The starting design is a nanobody (VHH) modelled in complex with a bacterial toxin of the BrnT family.

Target sequence: MEFEWDEHHEPKNREKHQVSCEEAESVFGFGLFLGPVPCGVEERFSVMGVTKTERTLFVVYTLRQGKIRVISARDASKKERKAYEEKIKKASNL

Starting nanobody: QVQLVEYGGGSVQAGGYLRLSCVASGSDFSLHVMGWYRQAPGKERELVASINILGETRYADSVKGRFTISRDNAKNTVYLQMNSLKPEDTAVYYCAARSIRDGGEAYWGQGTQVTVSS

The predicted pose of the binder on its target:
Amino acid sequence: MEFEWDEHHEPKNREKHQVSCEEAESVFGFGLFLGPVPCGVEERFSVMGVTKTERTLFVVYTLRQGKIRVISARDASKKERKAYEEKIKKASNL
Amino acid sequence: QVQLVEYGGGSVQAGGYLRLSCVASGSDFSLHVMGWYRQAPGKERELVASINILGETRYADSVKGRFTISRDNAKNTVYLQMNSLKPEDTAVYYCAARSIRDGGEAYWGQGTQVTVSS
């Protein structure tokens, strides 16, 4: 699986949210895929997961030509983290 | 919608080996987290092995070092190589898939029986 980062999103995520490309990519392994998010003309999806440094990230992405394009990556809010933790306790699946 | 069909089950003596395969229908196979589960009579279904879209793998402690999961995205196929089989590995083995496009449901195959006799 390949990732695609453009010149607008990579610096924004790093500068605004202190999230590197490597951190954002890492949640696509065993993260909790949440499905589509509302977006005008482009299908976007979200995933949540925990990094090696125990950060819980919320990542929005799109799929283009077999590649994952990360749109935004940030720390999850307190509410989102609580919801995530409840979901992974209930899930014993993939 | 993804349909999954398992192959390769059968009977083998302890110490033997089997290779299971699971063929998926559909065009988005590379976007699925794939896994193998098993269920022995009177027991709950358990995750045996999984492989995510990055190619990273996870294994149940009971099979580490003996079982290997792999995938071939060009063939829409996931494999489970089972070595050094034990009678306690006897179960129905199920293939499962979950798309990264979805926030929800896993898809399940019909299962294939594996029987290991001593």

Residues are numbered sequentially along each chain, not by an antibody scheme. All structures and changes in binding are computational predictions, and none has been checked by experiment.

In CDR1, Leu31 rests against target Met1 and Leu63. CDR2 covers target Phe3 and Phe28 through Phe30. In CDR3, Ile100 packs against target Phe33, while Arg101 lies across target Phe45 and Leu63 and forms a salt bridge with target Glu43. Val33, Arg98 and framework Tyr37 hold the target's C-terminal Leu94. All substitutions are in the nanobody, and each design is built on and compared with the running best, initially the starting design.

## Design 1

Leu54→Pro + Arg98→Gln is predicted to impair binding severely. No reliable pose emerges, so only the former contacts are known: Leu54 packed against target Phe3, Phe28 and Gly29, and Arg98 hydrogen-bonded to the backbone of target Leu94. Proline may distort CDR2, or the shorter glutamine may fall short of the target's tail.

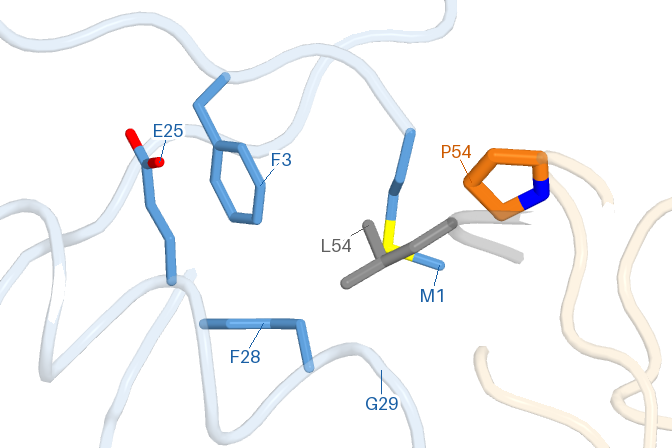
Leu54→Pro near target Phe3, Phe28 and Gly29, with the old side chain gray, the new one orange and target residues blue. Dashes in these pictures mark polar contacts in a single prediction; the text follows the consensus of the predictions, so the two can differ.

## Design 2

Leu54→Tyr + Thr57→Ala is computed to be neutral and is not retained. Tyr54 preserves the leucine's packing and adds a hydrogen bond to the backbone of target Glu25, while position 57 only grazes target Phe30 before and after. The site seems to accommodate an aromatic ring without a net gain.

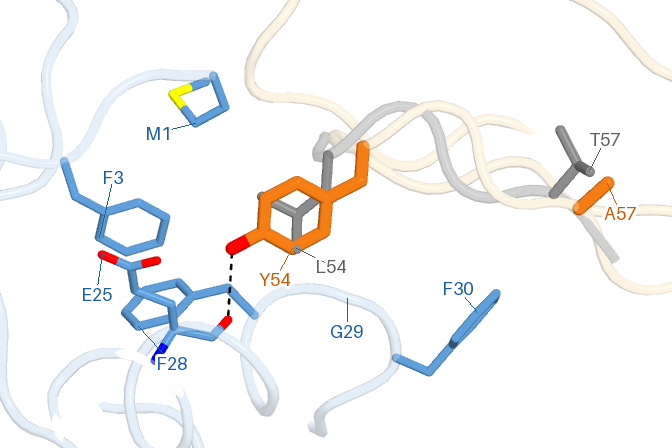
Leu54→Tyr + Thr57→Ala beside target Phe3, Glu25, Phe28 and Phe30.

## Design 3

Gly35→Glu + Ile100→Phe is computed to be strongly unfavorable. The complex cannot be placed with confidence. Gly35 lay at the margin of target Leu94, where glutamate could introduce bulk and an unpaired charge. Ile100 packed against target Phe33 and made a backbone hydrogen bond to target Tyr61, an arrangement that a larger ring might strain.

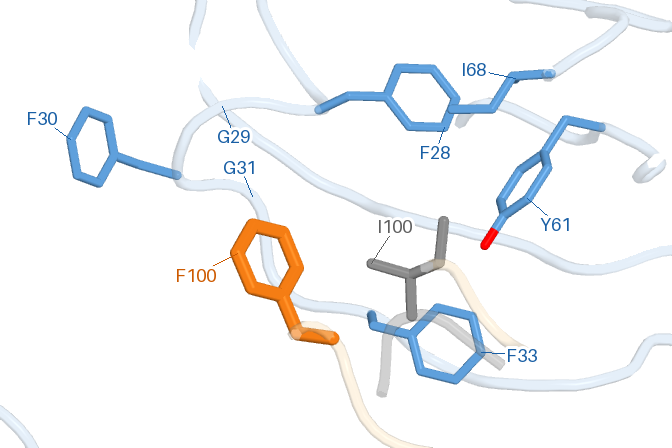
Ile100→Phe near target Phe33, Tyr61 and Ile68.

## Design 4

Leu31→Tyr + Arg98→Val is predicted to improve binding, and this design becomes the running best. Tyr31 keeps the packing against target Met1 and Leu63, and Val98 replaces a hydrogen bond to target Leu94 with nonpolar contact. Ala96 now also meets that leucine, Ile100 reaches target Leu63, and Gly104 pairs with the backbone of target Phe33. Tyr37 loses its hydrogen bond to target Leu94, and Leu54 its contact with target Gly29. Better hydrophobic packing may account for the gain, which cannot be assigned to either substitution alone.

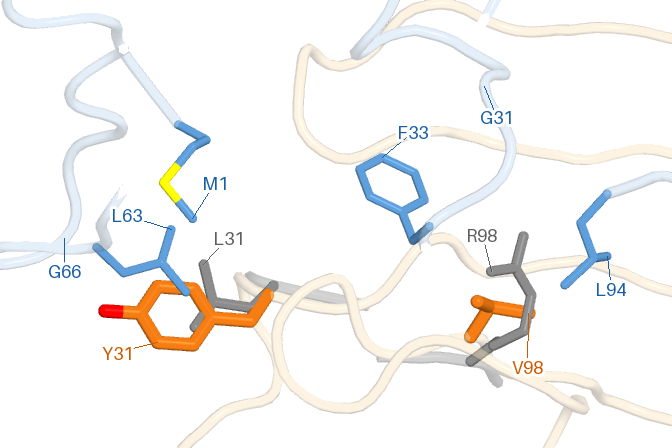
Leu31→Tyr + Arg98→Val with target Met1, Leu63 and Leu94.

## Design 5

His32→Tyr + Glu105→Thr leaves predicted binding essentially unchanged, and the running best stands. Neither position contacts the target consistently, before or after. Elsewhere, Tyr31 gains hydrogen bonds to the backbone of target Gly66 and Lys67 and Ile53 meets target Phe28, but Gly104 loses its backbone pairing.

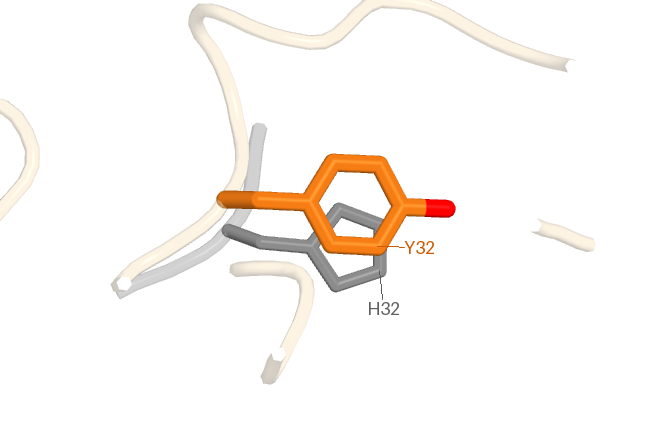
His32→Tyr, with no target residue close enough to be drawn.

## Design 6

Ala97→Val + Arg101→Ser is computed to be unfavorable. Position 97 remains peripheral to target Leu94. Ser101 still touches target Phe45 but gives up target Leu63 and the salt bridge to target Glu43. Shortening this side chain is the likelier cause, despite added contacts from Tyr31, Ile53 and Leu54.

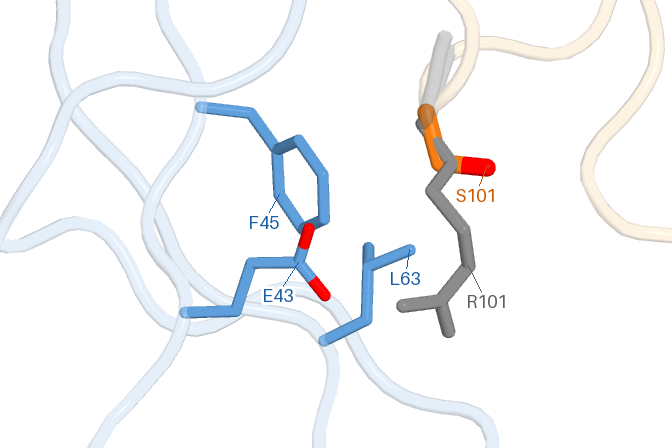
Arg101→Ser facing target Glu43, Phe45 and Leu63.

## Design 7

Gly35→Pro + Asp102→Tyr is predicted to impair binding. Tyr102, like the aspartate, only skims the target around Gly35 and Pro36. The nanobody's Pro35 makes no stable contact, Ala96 and Val98 both release target Leu94, and Arg101 loses its salt bridge. Proline may disturb the nanobody strand that lines the site for the target's tail.

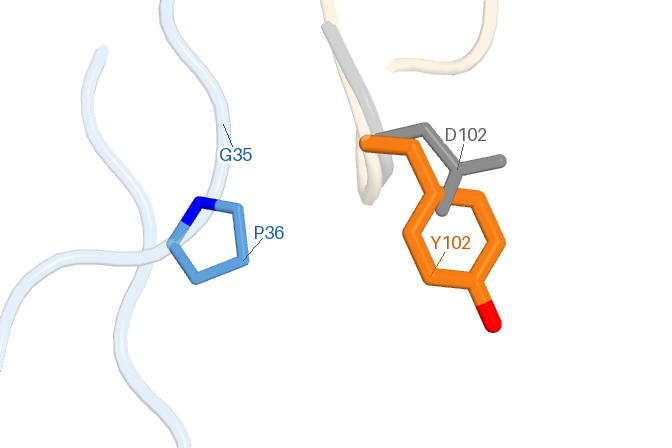
Asp102→Tyr beside target Gly35 and Pro36.

## Design 8

Thr57→Phe + Gly104→Thr is computed to be favorable and gives the new running best. Local contacts do not explain this: Phe57 only brushes target Phe30, as threonine did, and Thr104 trades the backbone hydrogen bond with target Phe33 for a marginal touch. The benefit may be indirect, since Tyr31 now bonds to the backbone of target Gly66 and Lys67 and Leu54 regains target Gly29. Those Tyr31 bonds, however, also appeared in the neutral design 5.

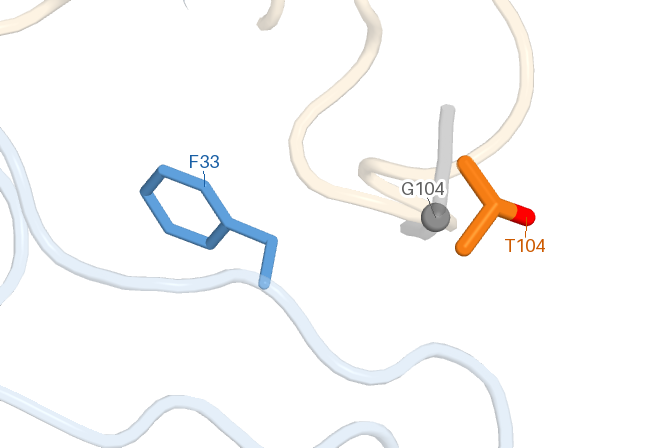
Gly104→Thr next to target Phe33.

## Design 9

For Tyr31→His + Arg101→Gly, the prediction is a severe impairment of binding. No dependable pose is found. Histidine may be too short to reproduce the tyrosine's hydrogen bonds to the target loop, and glycine removes the side chain that covered target Phe45 and Leu63.

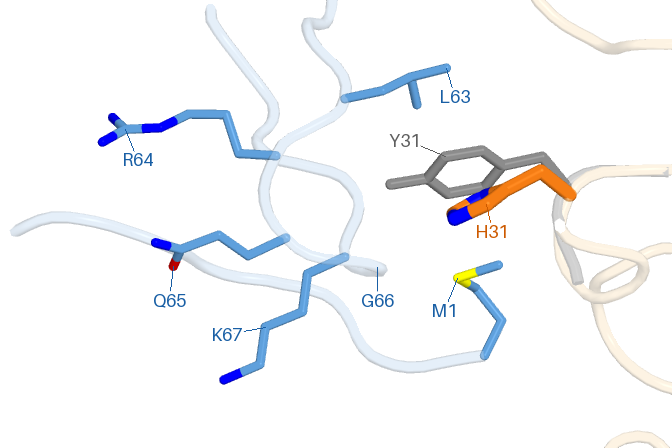
Tyr31→His laid onto the earlier design's pose, near target Met1, Leu63, Gly66 and Lys67.

## Design 10

Leu54→Tyr + Arg101→Tyr is computed to be strongly unfavorable. Tyr54 again bonds to the backbone of target Glu25, and Tyr101 retains the packing against target Phe45 and Leu63. Tyr31 loses its bond to target Lys67 and Glu56 leaves target Phe30, modest changes for so large an effect. Because Tyr54 was tolerated in design 2, the rigid, uncharged Tyr101 is the more plausible culprit, although the background differs.

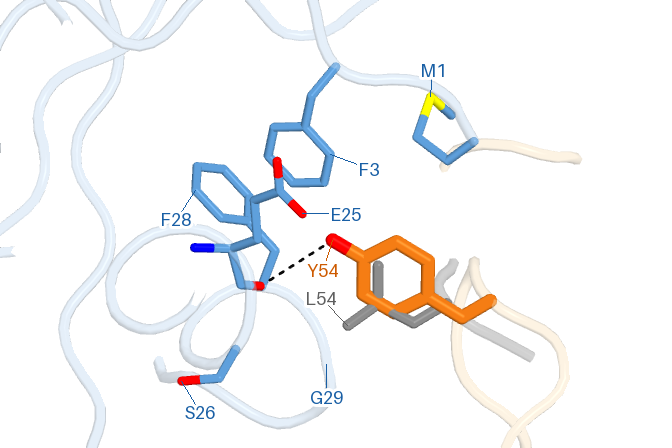
Leu54→Tyr with target Met1, Phe3, Glu25 and Phe28.

## Design 11

Val98→Arg + Arg101→Leu is predicted to impair binding. Arg98 exchanges packing against target Leu94 for the original backbone hydrogen bond, and Leu101 still covers target Phe45 and Leu63. However, Tyr31 loses its bonds to the target loop and Ile100 withdraws from target Leu63. Nonpolar contact at position 101 may not suffice without length or positive charge.

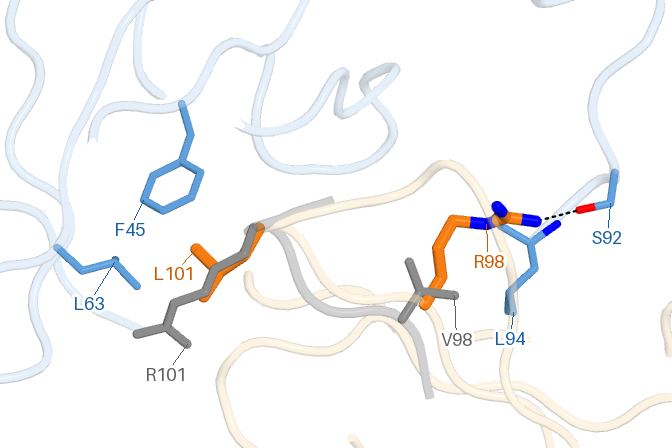
Val98→Arg + Arg101→Leu near target Phe45, Leu63, Ser92 and Leu94.

## Design 12

Val33→Thr + Arg101→Pro is computed to be highly unfavorable. The resulting pose is too uncertain to interpret. Threonine puts a hydroxyl where valine packed against target Leu94, and proline both removes the long side chain and constrains CDR3. Either could be responsible.

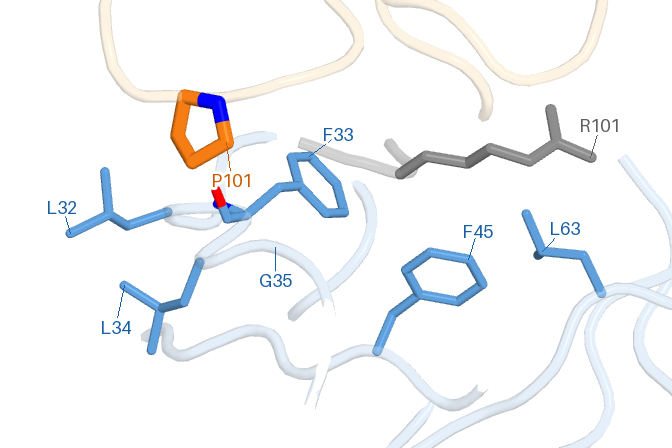
Arg101→Pro laid onto the earlier design's pose, near target Phe33, Phe45 and Leu63.

## Design 13

With Arg101→Lys + Thr104→Leu, the computed effect is neutral, and design 8 remains the running best. Lys101 packs against target Phe45 and Leu63 as arginine did, and Leu104 reaches target Leu32 and Leu34. Tyr37 and Ile53 gain hydrogen bonds to the backbone of target Asn93 and Met1, respectively, while Tyr31 loses its own. The result is consistent with a preference for a long, cationic residue at 101, although Leu104 could be masking a cost.

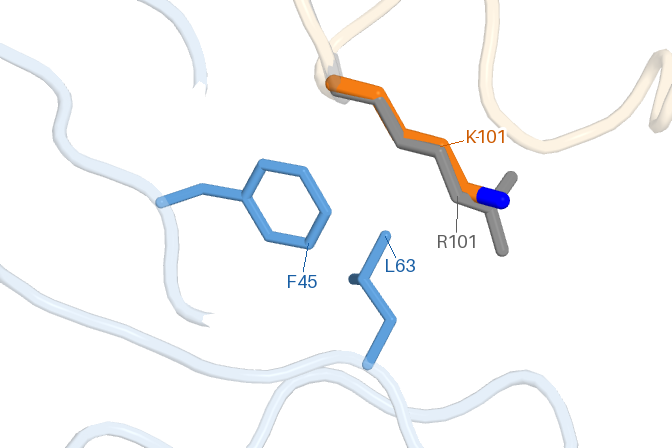
Arg101→Lys against target Phe45 and Leu63.

## Design 14

Ile100→Phe + Arg101→Leu is computed to be unfavorable. Phe100 keeps target Phe33, Ile68 and the backbone bond to Tyr61, and adds packing against target Met1 and Tyr61. Yet neither new residue touches target Leu63, which both predecessors covered, and Tyr31 loses its bonds to the adjoining loop. These losses appear to outweigh the ring's extra contact.

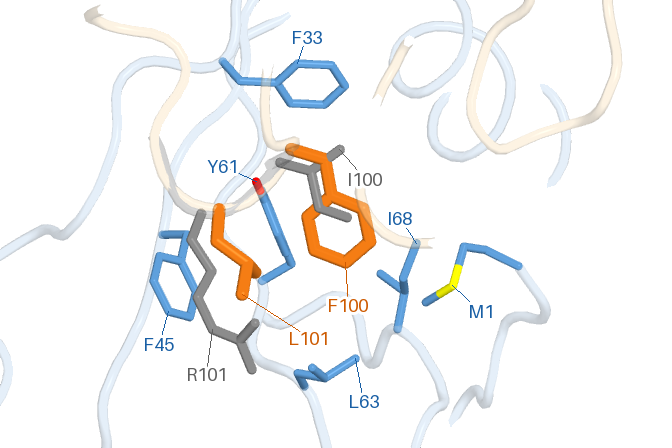
Ile100→Phe + Arg101→Leu among target Met1, Phe33, Phe45, Tyr61, Leu63 and Ile68.

## Design 15

Val98→Arg + Ala106→Asp is predicted to improve binding, making this the running best. Arg98 retains the valine's packing against target Leu94 and hydrogen-bonds to both the backbone and side chain of target Ser92. Asp106 bonds to the same serine, whereas alanine made no stable contact. Framework Tyr37 and Leu47 engage target Asn93, and Tyr31 adds a bond to the backbone of target Arg64. Arg98 formed no such network in design 11, so the aspartate may help orient it, though that design also lacked Arg101.

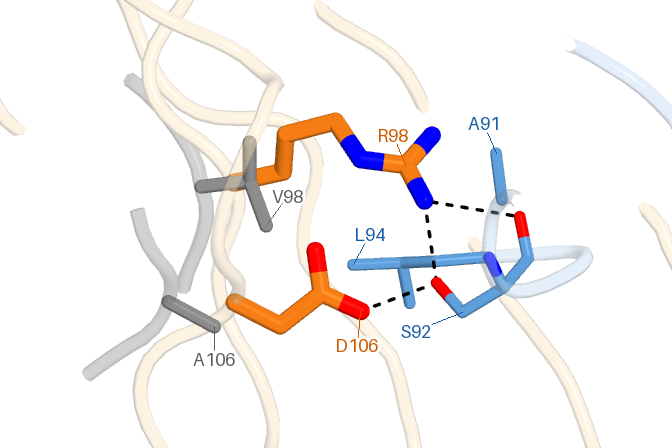
Val98→Arg + Ala106→Asp beside target Ala91, Ser92 and Leu94.

## Design 16

Tyr31→Trp + Glu56→Asp is computed to be unfavorable. Trp31 extends the packing to target Ile68 but lacks the tyrosine hydroxyl and makes none of its hydrogen bonds to the target loop. The shorter Asp56 all but loses target Phe30, and Ile53 leaves target Phe28. Both substitutions may contribute.

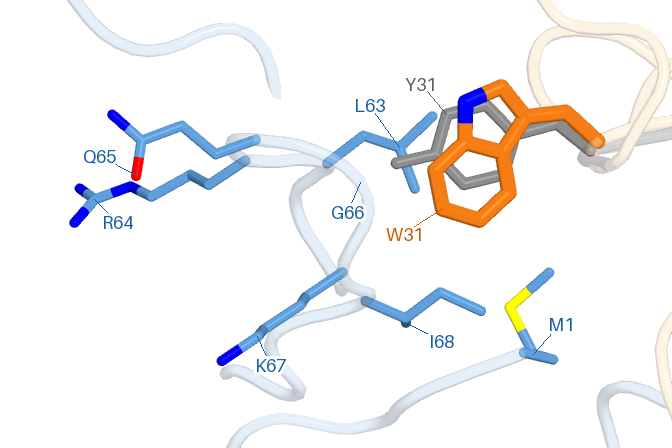
Tyr31→Trp near target Met1, Leu63, Arg64, Gly66, Lys67 and Ile68.

## What the target favors

Design 15 is the best overall, with a confidently modelled interface and much better predicted binding than the start. It carries Leu31→Tyr + Thr57→Phe + Gly104→Thr + Ala106→Asp, with position 98 restored to arginine.

Final nanobody: QVQLVEYGGGSVQAGGYLRLSCVASGSDFSYHVMGWYRQAPGKERELVASINILGEFRYADSVKGRFTISRDNAKNTVYLQMNSLKPEDTAVYYCAARSIRDGTEDYWGQGTQVTVSS

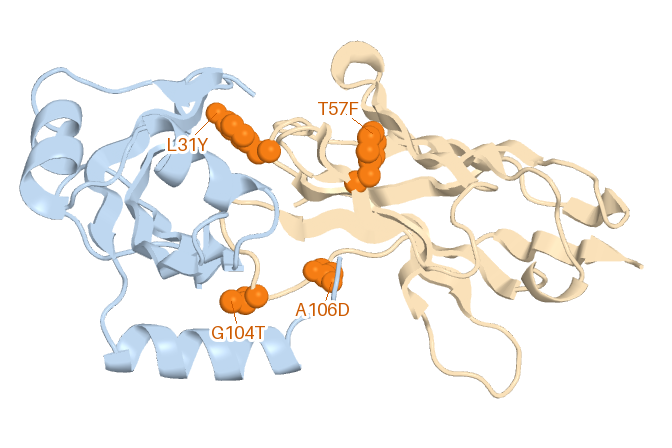
The final complex, with the target pale blue, the nanobody pale orange and side chains that differ from the start shown as orange spheres.

The predictions favor a binder that covers the target's hydrophobic patches and hydrogen-bonds to nearby backbone. Tyrosine at 31 does both, packing against target Met1 and Leu63 while bonding to target Arg64, Gly66 and Lys67. Ile100 suits the surface formed by target Phe33, Leu63 and Ile68. Position 101 appears to need a long, positively charged side chain over target Phe45 and Leu63, even though the salt bridge to target Glu43 is absent from the final model. In CDR2, leucine or tyrosine at 54 fits against target Phe3 and Phe28, while Asn52, Glu56 and Arg58 surround target Phe30. At the target's tail, Val33, Tyr37, Leu47 and Ala96 enclose Leu94, and Arg98 with Asp106 supplies polar partners for target Ser92.

Because substitutions came in pairs, the cautions are inferences. The predictions disfavor designs with proline at 35, 54 or 101, a replacement for Gly35, an uncharged residue at 101, phenylalanine at 100, or histidine or tryptophan in place of Tyr31.